Recognition of TrbA by a nanobody

The site on the conjugal transfer protein TrbA from Pasteurellaceae poses a problem of mixed chemistry. A helix presents hydrophobic side chains alongside charged lysines, while a neighboring loop offers polar groups. A binder must cover the nonpolar surface without stranding the polar atoms.

Target sequence: MPYQELIACNVYAIMQSKNISQNALASKMGVSKSTLSLFMNCKTSPRLEFLSKLAFALDTPLSNLFLPQNLDKQAKYYYINLLANKDTTPETNKTTVIIDLTPEQIRKLQTII

Starting nanobody sequence: QVQLQESGGGLVQAGGSLRLSCAASGSTFTPILMDWDRQAPGKQRELVATILRGGIAFYADSVKGRFTISRDNAKNTVYLQMNSLKPEDTAVYYCNAVYLDRRRTPLEYWGQGTQVTVSS

All structures and binding effects described here are computed, and none has been measured. Residues are numbered sequentially along each chain, without antibody conventions. Every mutation is in the binder, and each design is made from and compared with the template, the best design so far.

Initially, the binder's CDR1 and CDR3 loops meet the target helix from Lys76 to Ala84, with binder Asp35 and Glu108 forming salt bridges to Lys76. CDR2 lies mainly against the target's N-terminus and its Pro68 to Leu71 loop.

1. With T50Y, L52I and R53E in CDR2, affinity will probably increase. Tyr50 rests on target Lys76, whereas threonine met Leu71. Ile52 keeps the contact with target Tyr79 and adds Met1, and Glu53 grazes Met1 and Pro2, where arginine had no steady partner. Added nonpolar contact may help, although the individual contributions are unresolved. This design becomes the template.

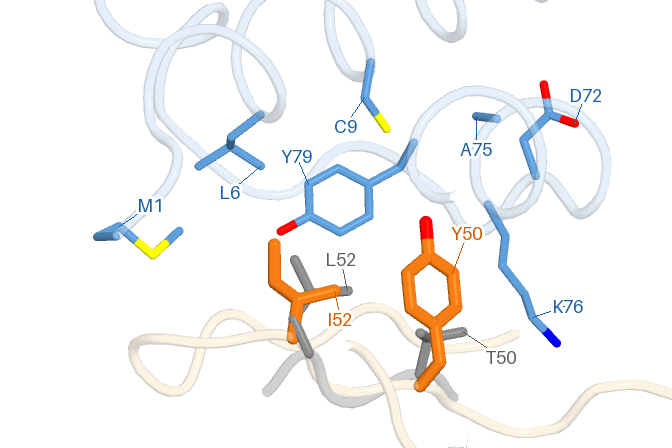
L52I and T50Y near target Met1, Lys76 and Tyr79, with old side chains in gray, new ones in orange and target residues in blue. In every panel, a dashed line is a polar contact in that particular model; a bond that most other predictions lack is treated as absent in the text.

2. Where I56L is made in CDR2, predicted affinity slips. Leucine retains target Leu6 and Pro68 but loses Met1, which suggests that isoleucine's branching fits this hydrophobic patch better. The template stands.

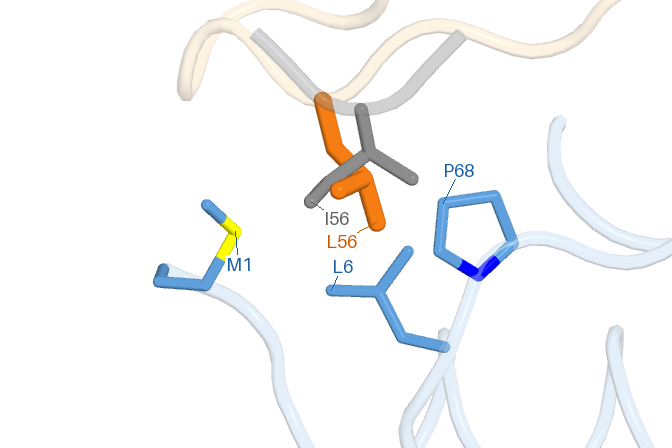
I56L beside target Met1, Leu6 and Pro68.

3. The E53R variant is predicted to perform far worse than the template and is dropped. No reliable binding geometry emerges. Glutamate may suit the positively charged target N-terminus better, but its faint contacts do not explain so large an effect, and the starting design accommodated arginine.

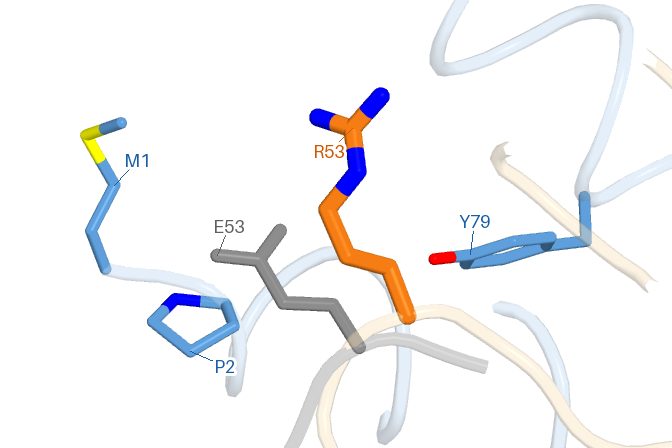
E53R near target Met1, Pro2 and Tyr79.

4. The computed call for L33Q, Y50L and P106F is a large loss. The complex cannot be placed with confidence. In the template, binder Leu33 covers target Lys76 and Ile80, Tyr50 meets Lys76, and Pro106 in CDR3 lies on Ile80 and Ala84. Added polarity or altered shape could spoil this packing. None is kept.

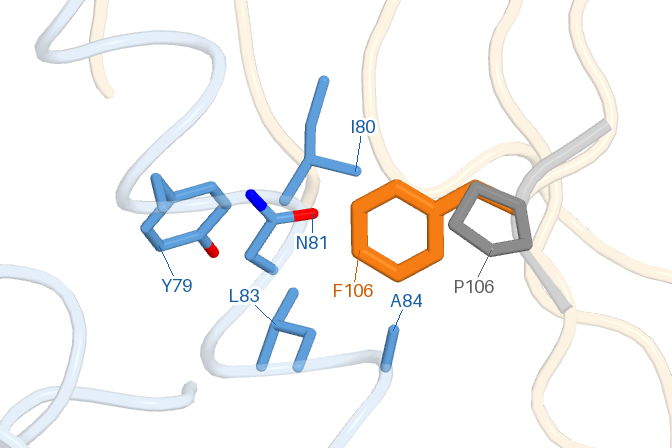
P106F, overlaid on the template's pose, near target Ile80 and Ala84.

5. The predicted outcome of I32F, Y50D and I56R is a large loss of binding, and the template is retained. The model gives no dependable arrangement. Charges replace binder side chains that lay on target Lys76 and the Met1, Leu6 and Pro68 patch, while a ring replaces the isoleucine against Ile80 and Leu83. Either desolvation or crowding could be responsible.

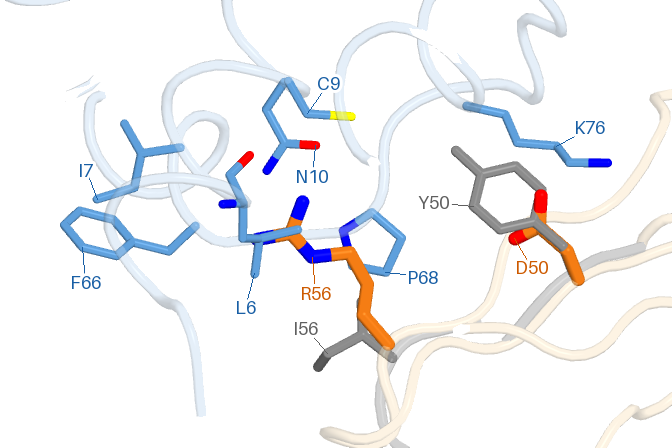
I56R and Y50D, overlaid on the template's pose, near target Leu6, Pro68 and Lys76.

6. Against the template, L33I, Y50R and R104G are predicted to leave a much poorer binder, so they are discarded. The geometry is again uncertain. Arg50 could repel target Lys76, Ile33 reshapes the contact with Ile80, and Gly104 lacks the side chain that reached the backbone of target Leu83. Their effects cannot be separated.

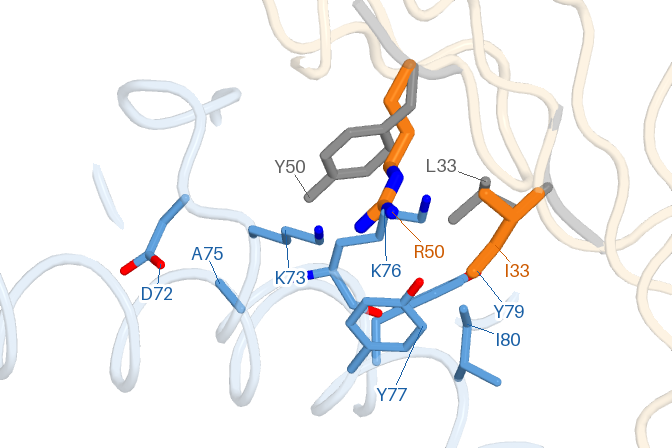
Y50R and L33I, overlaid on the template's pose, near target Lys76 and Ile80.

7. With V98Y in CDR3, affinity will probably increase. Valine reached only target Ile80, while tyrosine spans Lys76, Tyr77 and Ile80, as suits a broad ring lying along a helix. The binder also shifts: its Tyr50 leaves Lys76, meets Pro68 and hydrogen-bonds to the target's Gln69 backbone. Both effects may contribute, and this design becomes the template.

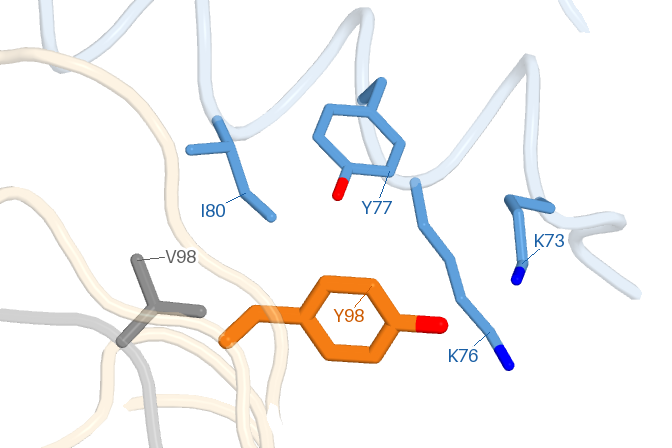
V98Y beside target Lys76, Tyr77 and Ile80.

8. Where Y50H, I56R and F58L are made, predicted affinity falls steeply, and the template holds. No convincing complex forms in the model. All the replaced CDR2 residues touched target Pro68, with Tyr50 also bonding to Gln69 and Phe58 covering Gln69 and Asn70. Smaller or charged side chains plausibly cover this loop less well.

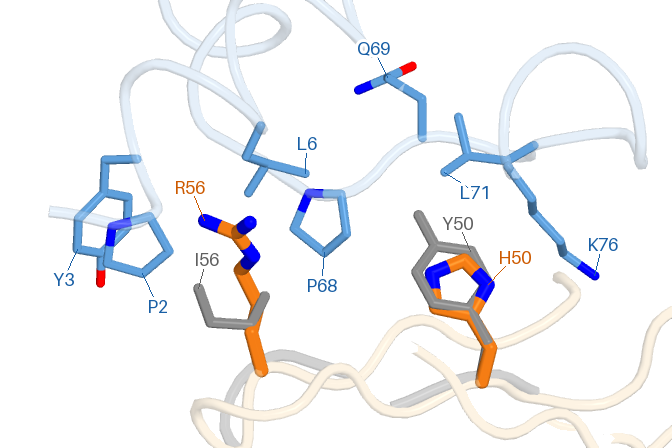
I56R and Y50H, overlaid on the template's pose, near target Pro68, Gln69 and Leu71.

9. The variant with Y50L, Y99F and L107I performs worse than the template in prediction and is set aside. Binder positions 99 and 107 have no steady target contact before or after. Leu50 cannot hydrogen-bond to target Gln69, and it loses Pro68 and settles on Leu71 and Lys76 as the binder moves. Position 50 is the likeliest cause, though indirect CDR3 effects remain possible.

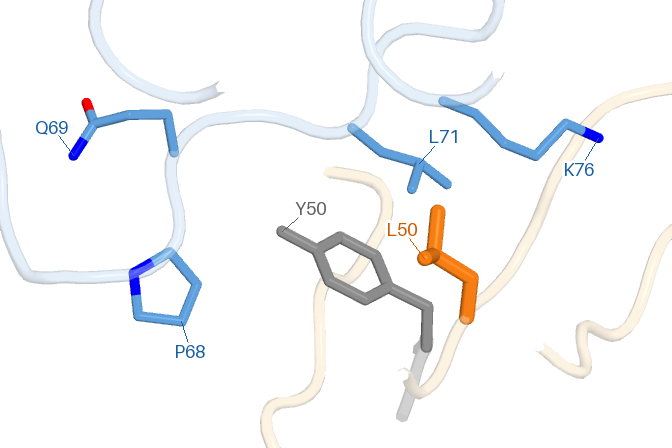
Y50L among target Pro68, Gln69, Leu71 and Lys76.

10. The computed call for Y50F is a large loss, so Tyr50 stays. Removing only the hydroxyl abolishes the hydrogen bond to the target's Gln69 backbone, and the binder shifts, leaving the ring on Leu71 and Lys76. The hydroxyl therefore appears to anchor CDR2. The contacts do not explain why this loss exceeds that of the Leu50 design.

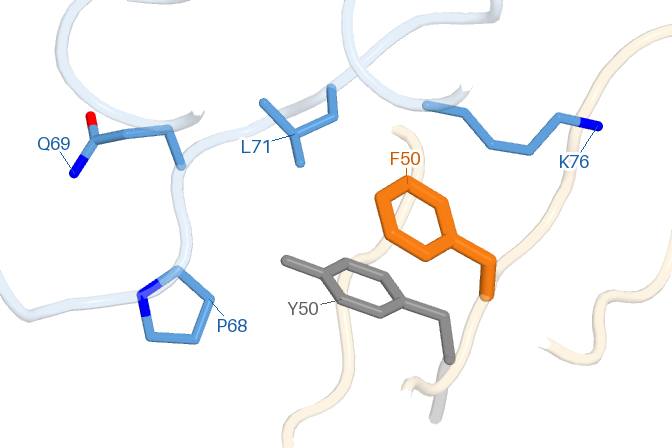
Y50F among target Pro68, Gln69, Leu71 and Lys76.

11. The predicted outcome of L33F, A57P and E108F is a gain in binding. In CDR1, Phe33 extends leucine's contact with target Lys76 to Leu71, Tyr79 and Ile80. Pro57, like alanine, only brushes target Pro68. Phe108 packs against target Lys73, giving up glutamate's salt bridge to that lysine and its hydrogen bond to Tyr77. Broader nonpolar burial may outweigh these losses. All three pass into the new template.

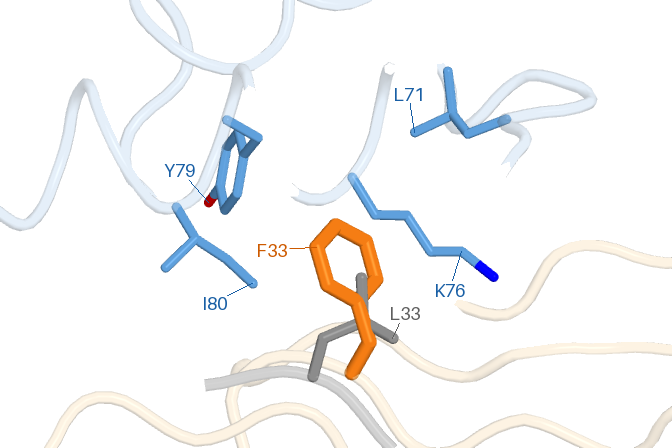
L33F among target Leu71, Lys76, Tyr79 and Ile80.

12. Against the template, the reversion F33L is predicted to leave a poorer binder. Leucine keeps only target Lys76, releasing Leu71, Tyr79 and Ile80. This single mutation shows that Phe33 contributes in its own right, probably by filling the space between loop and helix, and it is retained.

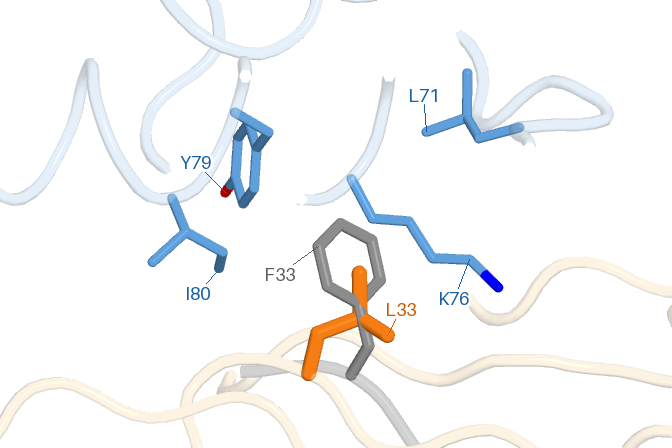
F33L among target Leu71, Lys76, Tyr79 and Ile80.

13. With R104I in CDR3, affinity will probably stay about the same. Arginine hydrogen-bonds to the backbone of target Leu83 and Ala84, whereas isoleucine merely grazes Ala84. These peripheral bonds seem to yield little net benefit, perhaps because water competes for them. The template keeps Arg104.

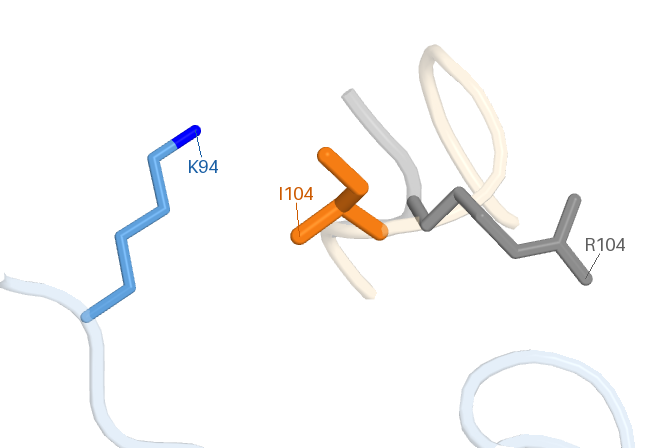
R104I, with the old binder overlaid on the new pose and target Lys94 shown.

14. Where D35E, P57R and Y98K are made, predicted affinity drops sharply, and none is adopted. The model finds no trustworthy placement. Glu35 lengthens the salt-bridge partner of target Lys76, Arg57 adds charge near Pro68, and Lys98 puts a cation where a ring lay against Lys73 and Lys76. Repulsion is a plausible but unisolated cause.

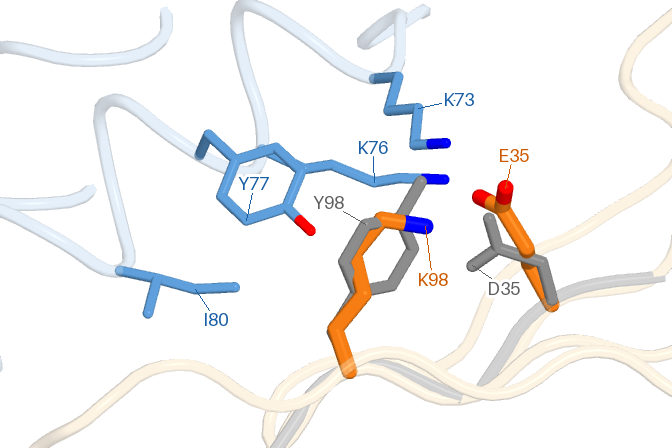
Y98K and D35E, overlaid on the template's pose, near target Lys73, Lys76 and Tyr77.

15. The variant with I32Y, F58N and F108A is predicted to perform far worse than the template, which stands. Tyr32 keeps target Ile80 and Leu83 but loses Tyr79. Asn58 trades packing along the target loop for a hydrogen bond to the Pro68 backbone, and Ala108 no longer reaches Lys73. The new bond apparently cannot offset the lost packing.

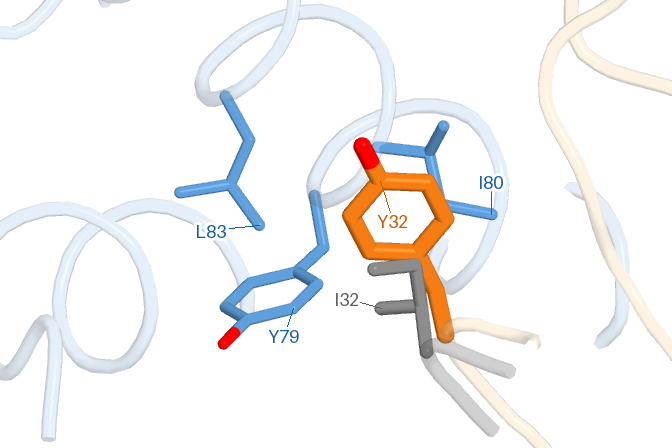
I32Y beside target Tyr79, Ile80 and Leu83.

16. The computed call for I32L, F33Y and F58L is a large loss, and they go no further. No well-defined complex results. Leu32 alters the branching against target Ile80 and Leu83, Tyr33 brings a hydroxyl into the largely nonpolar space by Leu71 and Tyr79, and Leu58 removes a ring from the target loop. Conservative mutations can evidently be costly in combination.

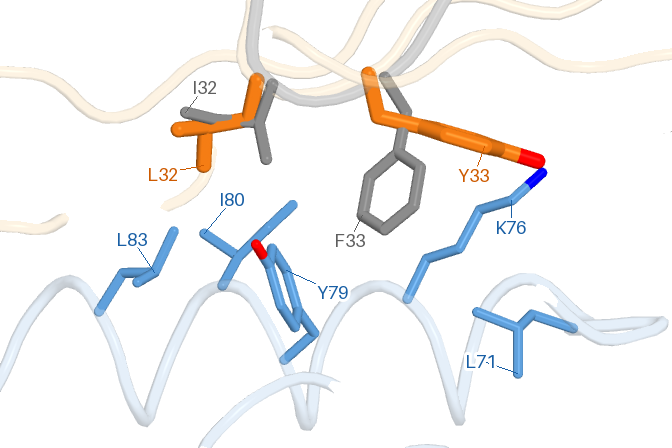
F33Y and I32L, overlaid on the template's pose, near target Leu71, Tyr79, Ile80 and Leu83.

17. The predicted outcome of F33Q, R104W and F108Q is a large loss of binding, leaving the template unchanged. The binder's position is unresolved. Polar amides replace the rings against target Tyr79 and Lys73, and a bulky indole replaces arginine beside Ala84. Losing Phe33 probably contributes, given the effect of F33L.

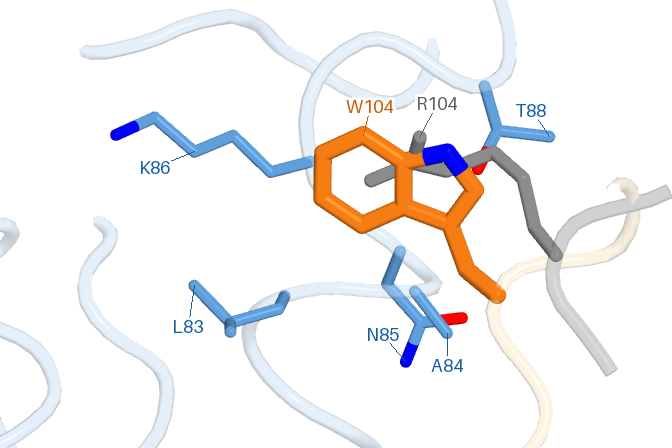
R104W, overlaid on the template's pose, near target Leu83, Ala84 and Lys86.

18. Against the template, Y50T, F58L and Y98V are predicted to leave a much poorer binder and are not kept. In the shifted complex, Thr50 hydrogen-bonds to target Lys76 instead of Gln69, Leu58 keeps Pro68 but exchanges Gln69 and Asn70 for Leu71, and Val98 retains only Ile80. The smaller side chains seem unable to span both loop and helix.

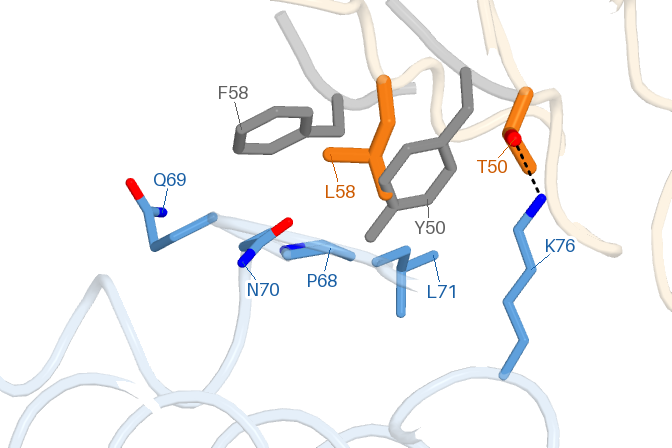
F58L and Y50T near target Pro68, Gln69, Leu71 and Lys76.

The best design overall is design 11, which carries L33F, T50Y, L52I, R53E, A57P, V98Y and E108F. Its interface is modelled with confidence, and it is predicted to bind far better than the starting nanobody.

Final sequence: QVQLQESGGGLVQAGGSLRLSCAASGSTFTPIFMDWDRQAPGKQRELVAYIIEGGIPFYADSVKGRFTISRDNAKNTVYLQMNSLKPEDTAVYYCNAYYLDRRRTPLFYWGQGTQVTVSS

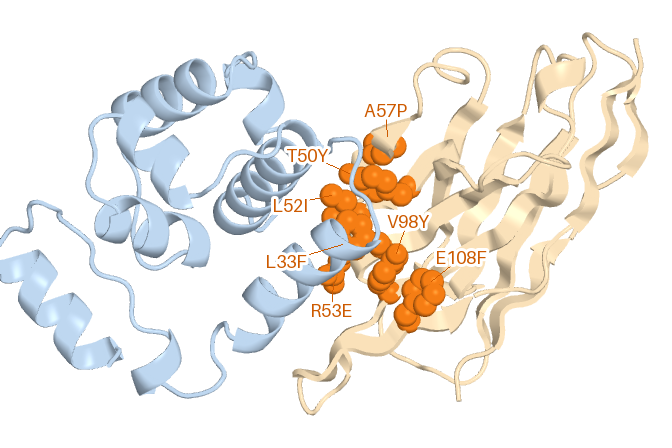
The final complex, with the target in pale blue, the binder in pale orange and side chains that differ from the start as orange spheres.

For this target, the predictions favor aromatic side chains that cover the helix and adjoining loop. The clearest preferences in the binder are phenylalanine at 33, between target Leu71 and Ile80; tyrosine at 98, along Lys73 to Ile80; and tyrosine at 50, bonding to the Gln69 backbone. Isoleucine is favored over leucine at 56, and glutamate over arginine at 53.

Binder Ile32 on the helix, Phe58 on the loop, Phe108 on Lys73 and Asp35 paired with Lys76 also belong to the favored interface, although none is varied alone. Position 104 tolerates isoleucine. The predictions argue against removing the Tyr50 hydroxyl or shrinking the central rings and, less directly, against placing charges on the hydrophobic patches or cations beside the target's lysines.